Reading a nanobody interface on a DNA-binding domain

The surface this nanobody covers is made of short helices and their flanking loops, and it mixes charged side chains, hydrophobic ones and exposed backbone. It belongs to a Kordiimonadaceae protein containing a methylated-DNA-[protein]-cysteine S-methyltransferase DNA-binding domain. Every verdict on binding here is a prediction drawn from a computed structure, and nothing is measured.

The target sequence is: MRVRPDVADRIYALVRHVQFGEVASYGMIASLLPGVTARMVGTAMSGAPQDVPWQRIINSGGKISDRDGADRQRLRLEEEGVSFSPSGRISWKQHGWAGPSDDWLASVGLEIPEYLAITQAWPGRR

The starting nanobody is: QVQLQESGGGLVQAGGSLRLSCAASGTTSRYRISGWYRQAPGKQREWVAGILSSGSTSYADFVKGRFTISRDNAKNTVFLQMNSLKPEDTAVYYCNRFNPNEALEDSPWGKGTQVTVSS

Computed backbone of the complex, before any changes:
Amino acid sequence: MRVRPDVADRIYALVRHVQFGEVASYGMIASLLPGVTARMVGTAMSGAPQDVPWQRIINSGGKISDRDGADRQRLRLEEEGVSFSPSGRISWKQHGWAGPSDDWLASVGLEIPEYLAITQAWPGRR
Amino acid sequence: QVQLQESGGGLVQAGGSLRLSCAASGTTSRYRISGWYRQAPGKQREWVAGILSSGSTSYADFVKGRFTISRDNAKNTVFLQMNSLKPEDTAVYYCNRFNPNEALEDSPWGKGTQVTVSS
Repeated sequence: MRVRPDVADRIYALVRHVQFGEVASYGMIASLLPGVTARMVGTAMSGAPQDVPWQRIINSGGKISDRDGADRQRLRLEEEGVSFSPSGRISWKQHGWAGPSDDWLASVGLEIPEYLAITQAWPGRR
Repeated sequence: QVQLQESGGGLVQAGGSLRLSCAASGTTSRYRISGWYRQAPGKQREWVAGILSSGSTSYADFVKGRFTISRDNAKNTVFLQMNSLKPEDTAVYYCNRFNPNEALEDSPWGKGTQVTVSS
């Protein structure tokens, strides 16, 4: 399955907001993009341009999925200061993405109560 | 530990104005969003207005054009200017500060200030 280029570009633009040492889930990214699923985000990451920090996107359980490149992804995150438990999970409290910039939120017209409702469903928020 | 205190409520006639204040004690730099909410008797608390750390503002449809949210970072205070008040605006008004990286239950809320608009 392929993600349409215009959709992939929106996913990449948002993923660029995940900062050094931060981690987001596929679902977190999808939750901010109407019509985008976590599966689509995952597909886009496999083809991501070099400037997109794909290594910072993991599953909602706080783990890197088993796949080719999983060890490389973990190494890159560890180089950024991300710690993994013995079970292979990160702490969402310690490393969870703070969300996109205020300018990004304004640019897509996301109202504050909508944004709050979305982020409260993110891993580690309940 | 941040504590919030609302002030500026009171009794006002329809068409009148009030200015609410929300003063914070403690460091608030980690909160990206400040908000005003209200709750009328028998109703659920509803969002009224918000201001992002960038200064960008947003308003519920029922207050657009009448209410203005602003802040004074030096005083660590957020304001709600309420103009053209209607009886339907009668409620307890609450402020909060929110960080998307934290659980909503950990967000500081004020104790509220009563606004009563008579016809």

Numbering runs sequentially along each chain, without an antibody scheme. At the outset, the binder's CDR1 and CDR2 meet target Asp102 and Ile112, while CDR3 reaches target Ala98, Leu116, Gln120 and Arg125. Each step edits the incumbent, the best design so far, and is compared with it.

In what direction, if any, would L52Q with N101L move predicted binding? Neither way; it stays about level. In CDR2, Gln52 rests against target Asp102 and Ile112 as leucine does. In CDR3, Leu101 gives up asparagine's side-chain hydrogen bonds but lies against target Gly96 and Ala98 and bonds to Arg125 through its backbone. The gains and losses may cancel, and the starting design stays.

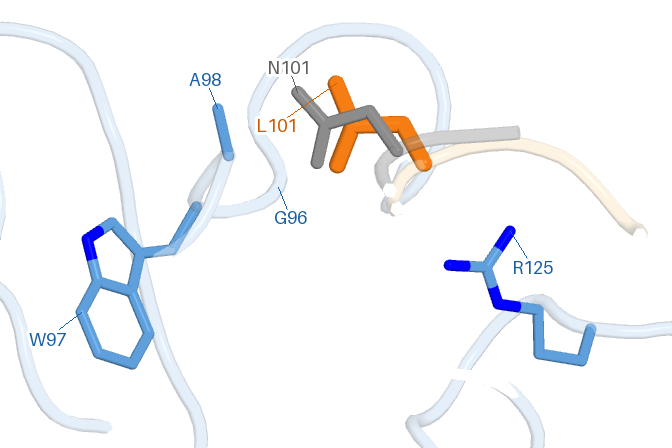
N101L near target Gly96, Trp97, Ala98 and Arg125, with the old side chain gray, the new one orange and target residues blue. Throughout, dashed lines are the polar contacts of just the one model drawn; the text follows the consensus of the predictions, so the two can differ.

Will P100Y let the binder engage the target more strongly? No, less strongly, the model predicts. Pro100 in CDR3 nestles against target Tyr115 and Thr119, and its backbone bonds to Arg125. With tyrosine, the model cannot place the binder reliably. Proline's compact, rigid ring probably suits this spot, and it is kept.

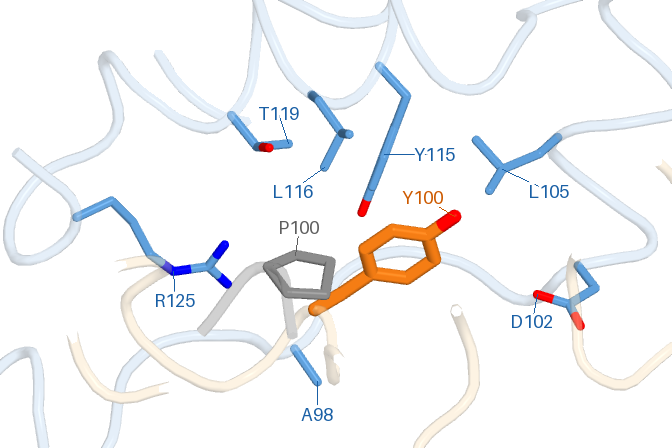
P100Y among target Ala98, Tyr115, Thr119 and Arg125.

Is predicted binding worse or better with S56I? Better. Ser56 in CDR2 only grazes target Ala106, whereas isoleucine leans on Asp102. The larger side chain may cover more of this helix, although binder Pro100 and Asn101 each lose a hydrogen bond to target Arg125. Ile56 joins the incumbent.

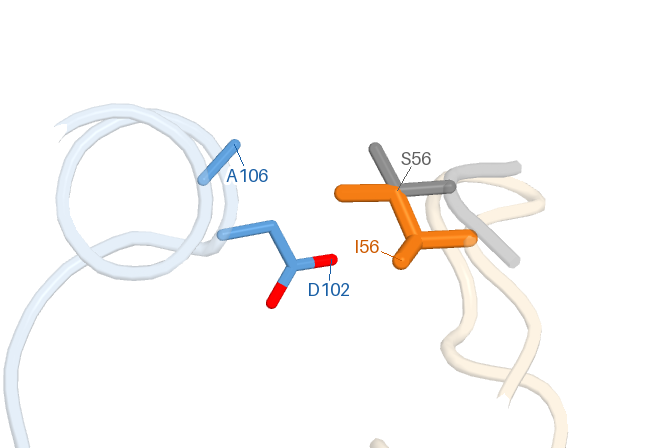
S56I beside target Asp102 and Ala106.

Which way would S53R with N101R move modelled binding? Upward. Position 53 in CDR2 only brushes target Asp102 before and after. Arg101 trades asparagine's contacts with target Ala98 and Trp122 for a salt bridge to Glu22 and a hydrogen bond to the Gly96 backbone. Binder Pro100 also regains its bond to target Arg125. Reaching a distant acid is a plausible explanation, but the edits are not tested apart, and both carry forward.

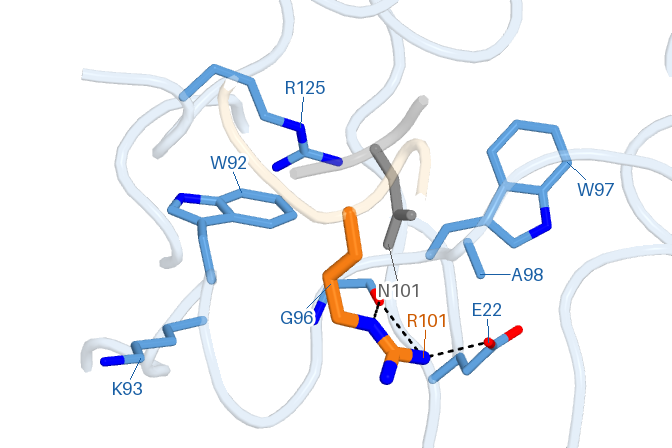
N101R with target Glu22, Gly96, Ala98 and Arg125.

Will L52F with R101N strengthen the expected hold on the target? No, it weakens it. Phe52 adds target Leu105 to leucine's contacts. Asn101 bonds to target Gly96 and Arg125 but, short and neutral, cannot keep the salt bridge to Glu22. That loss may be the cost, though the phenylalanine could share the blame. Neither edit is kept.

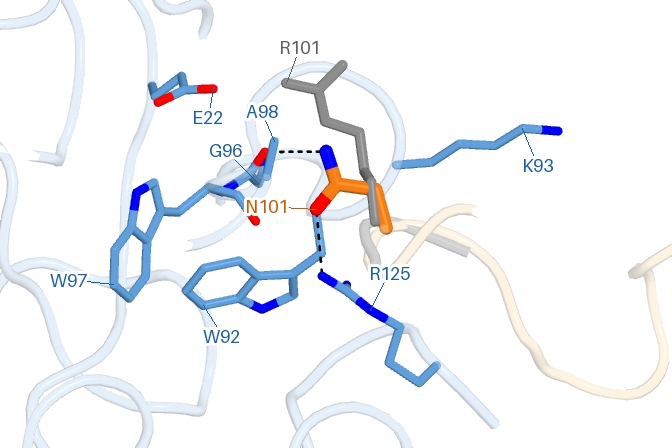
R101N with target Glu22, Gly96, Ala98 and Arg125.

Is computed binding worse or better with E105D? Neither; it is essentially unchanged. Glu105 in CDR3 just skims target Gln120, and the shorter aspartate makes no lasting contact. There seems little to lose at this fringe, and the incumbent stands.

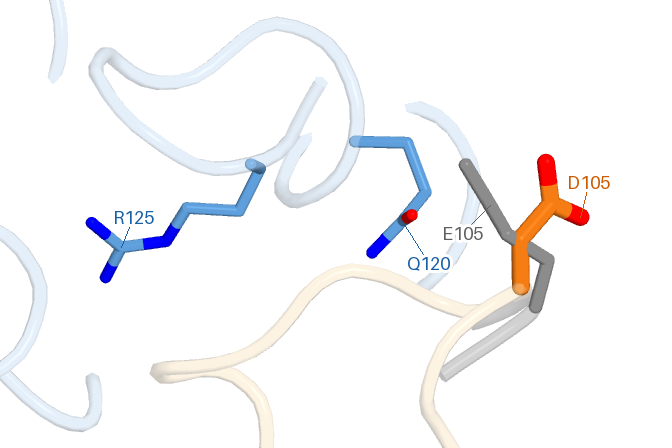
E105D near target Gln120 and Arg125.

In what direction would S54N with A103S shift predicted binding? Upward. In CDR2, Asn54 keeps serine's backbone bond and close contact with target Asp102, while its side-chain hydrogen bond goes to Asp103 instead. The loop now holds both acids. In CDR3, Ser103 sits against target Arg125 as alanine does. The visible change is at 54, though the credit belongs to the pair, and both enter the incumbent.

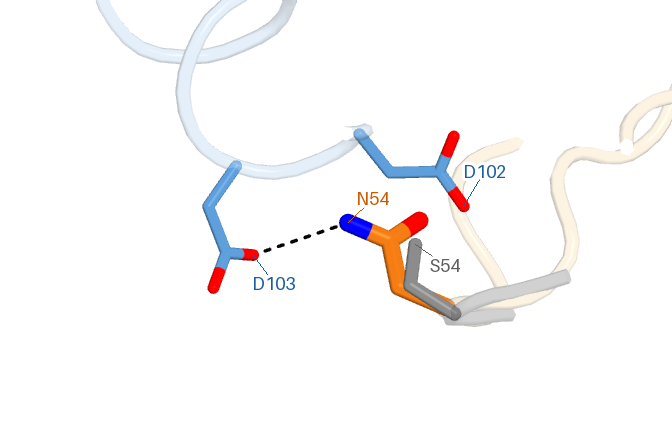
S54N facing target Asp102 and Asp103.

Will S58T with L104F let the binder engage more strongly? No, far less strongly in the model. Ser58 in CDR2 hydrogen-bonds to target Glu111 and lies against Ile112. Threonine loses the bond and most of that contact, perhaps because its methyl group repositions the hydroxyl. Phe104 in CDR3 keeps leucine's hold on target Gln120 and adds Leu116. The clearer damage is at 58, but both edits are dropped.

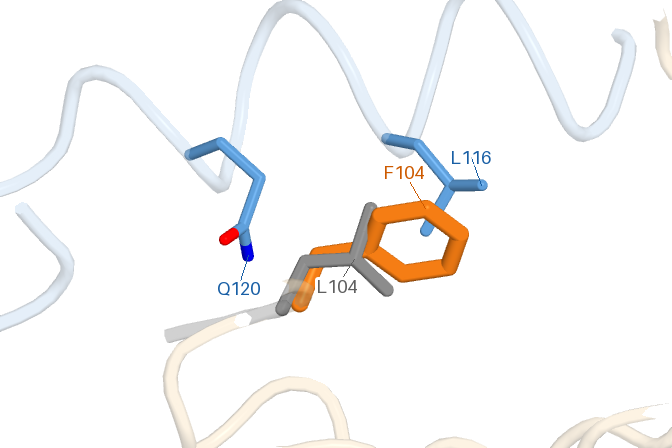
L104F against target Leu116 and Gln120.

Is modelled binding worse or better with N54L? Worse. Leucine preserves the backbone bond and contact with target Asp102, but has no amide to bond to Asp103. Since this edit comes alone, it is good evidence that the acidic patch prefers a hydrogen-bond donor to a hydrocarbon of similar size. Asn54 stays.

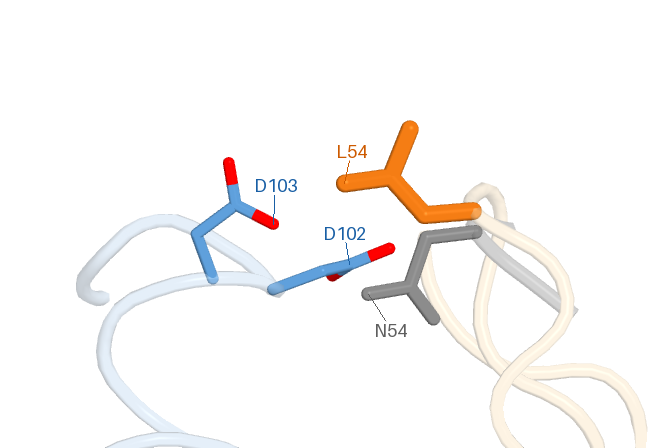
N54L facing target Asp102 and Asp103.

Where would L52I with S103Q take predicted binding? Sharply downward. Ile52 touches the same target residues as leucine, and Gln103 adds a bond to the backbone of target Arg126. However, binder Arg53 and Asn54 lose their hydrogen bonds to the target's Asp102 and Asp103 patch. Branching close to the backbone at 52 may disturb CDR2, though either edit could be responsible. The pair is discarded.

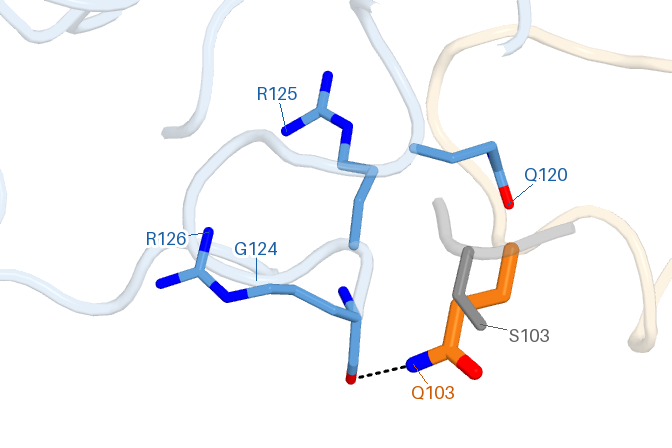
S103Q near target Gln120, Arg125 and Arg126.

Will S58Y with S103V make the computed engagement stronger? No, much weaker. Tyr58 lies against target Glu111 and Ile112 without serine's hydrogen bond, and binder Ile33 loses touch with target Ile112. Val103 still meets target Arg125. Both replacements for Ser58 lose the Glu111 bond, which suggests a small hydroxyl fits best, though neither comes alone. The incumbent holds.

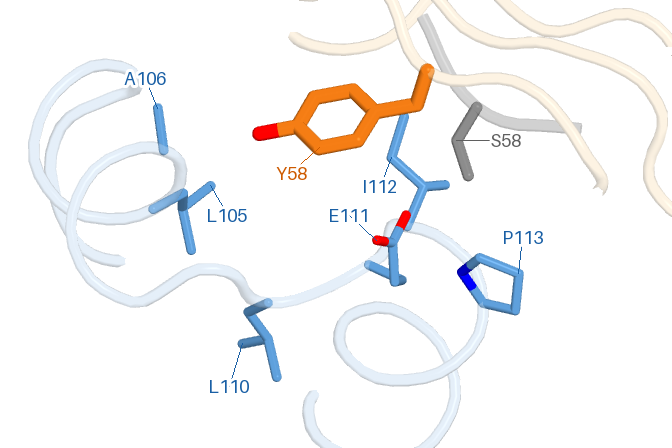
S58Y beside target Glu111, Ile112 and Pro113.

Is predicted binding worse or better with L52F and F98V? Far worse. Phe52 again adds target Leu105, and Val98 in CDR3 still touches target Leu116. Elsewhere, binder Arg101 loses its salt bridge to target Glu22, and Ser103 leaves target Arg125. Removing the aromatic ring at 98 may unsettle CDR3, but Phe52 has now appeared in two weaker designs. Neither edit survives.

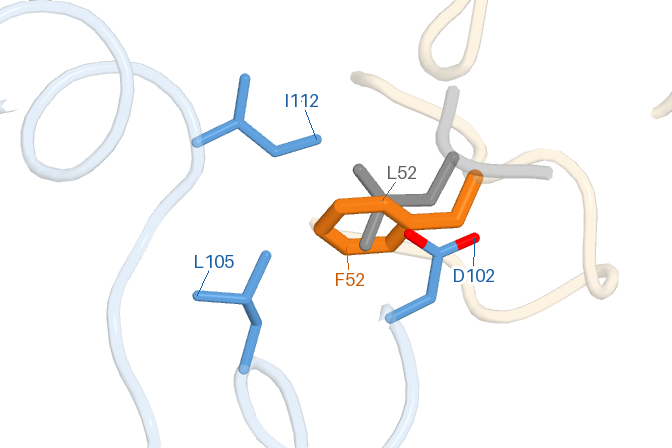
L52F among target Asp102, Leu105 and Ile112.

In what direction would I33V with R101H move modelled binding? Steeply downward. Val33 in CDR1 keeps target Tyr115 but exchanges Ile112 for Leu116. His101 settles among target Met28, Trp92, Gly96 and Trp122 and bonds to the backbone of Trp97 and Pro123, giving up Glu22 and Arg125. These new neighbours apparently do not repay what the two edits lose, and the incumbent remains.

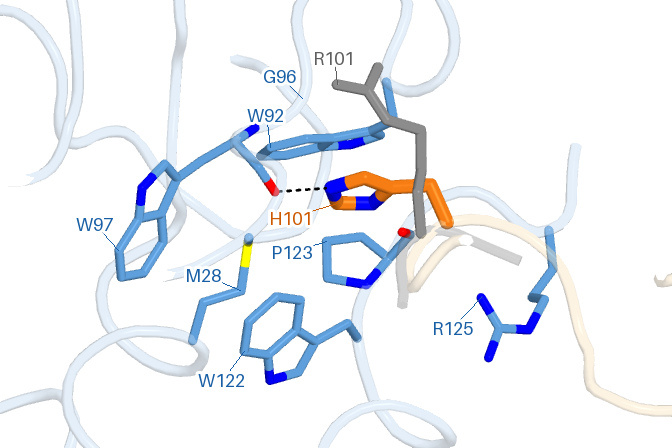
R101H near target Met28, Trp92, Gly96 and Trp122, with the old binder laid onto the new pose.

Will R32Y let the binder grip more strongly? No, the predicted grip is far weaker. Arg32 in CDR1 forms a salt bridge with target Asp102 and bonds to the backbone of target Ala98 and Pro100. Tyrosine makes no persistent contact, and binder Arg101 and Ser103 also let go of target Arg125. Arginine's charge and several donors seem to anchor the interface, so it stays.

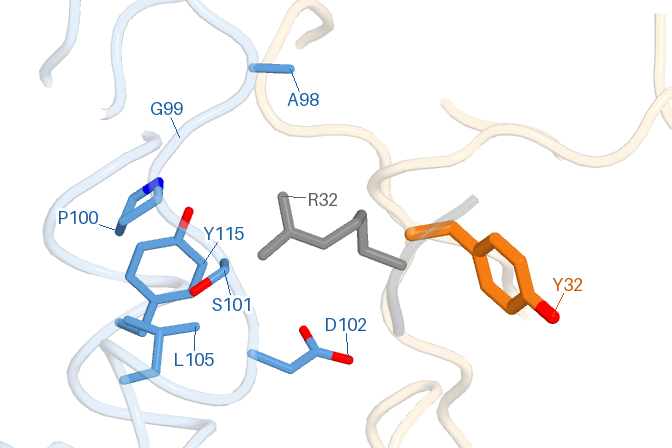
R32Y near target Ala98, Pro100 and Asp102.

Is expected binding worse or better with I56V? Neither; it is about the same. In the incumbent, Ile56 now only grazes target Ala106 and Ile112, and valine does likewise. Either branched hydrophobic side chain appears to serve at this edge, and isoleucine is retained.

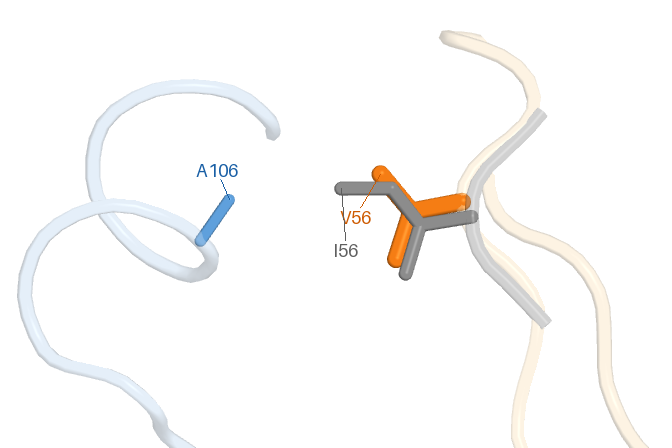
I56V beside target Ala106.

Which way would L104K move predicted binding? Far downward. Lysine keeps leucine's backbone bond and side-chain contact with target Gln120, while binder Pro100 slips off target Ala98. The contacts do not explain so large a drop, though a charge with no acidic partner may be costly here. Leu104 stays.

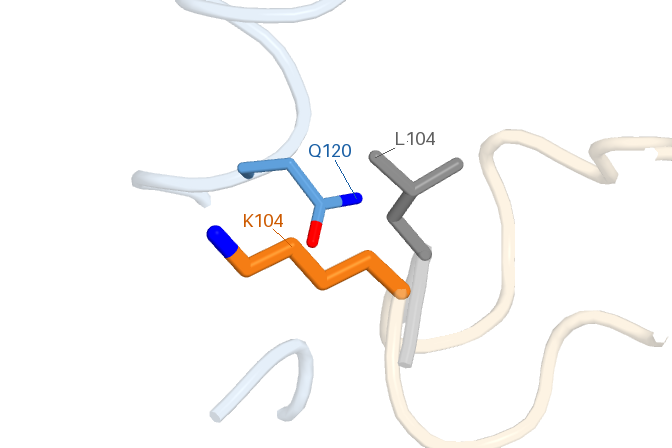
L104K against target Gln120.

The best design carries S53R, S54N, S56I, N101R and A103S. It is predicted to bind far better than the start, with a confidently modelled interface.

Its sequence is: QVQLQESGGGLVQAGGSLRLSCAASGTTSRYRISGWYRQAPGKQREWVAGILRNGITSYADFVKGRFTISRDNAKNTVFLQMNSLKPEDTAVYYCNRFNPRESLEDSPWGKGTQVTVSS

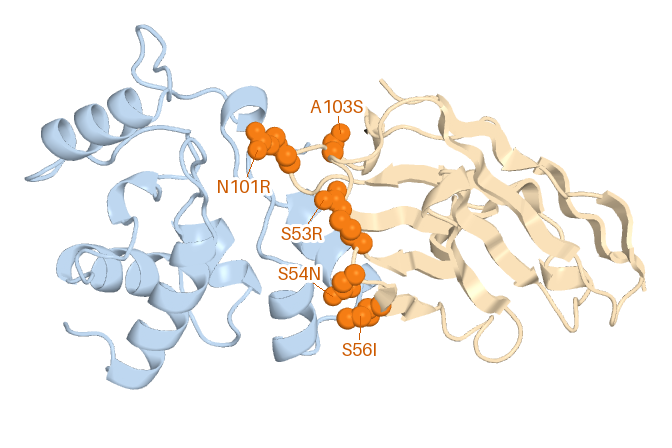
The whole final complex, with the target pale blue, the binder pale orange and side chains that differ from the start as orange spheres.

So what does this target want? The predictions favor positive charges and hydrogen-bond donors facing its acids: binder Arg32 at target Asp102, Asn54 at Asp103, Arg101 at Glu22 and Ser58 at Glu111. The helix running from target Ile112 to Gln120 is best met by the binder's hydrophobic Ile33, framework Trp47, Leu52, Phe98, Pro100 and Leu104. At the rim, binder position 56 takes isoleucine or valine, and 105 takes either acid.

The predictions argue against tyrosine at binder positions 32 and 100, leucine at 54 and lysine at 104. Paired edits also caution against enlarging Ser58 or Ser103, shrinking Ile33 or Phe98, and putting phenylalanine or isoleucine at 52. Throughout, they favor preserving the polar anchors over gaining new contacts at their expense.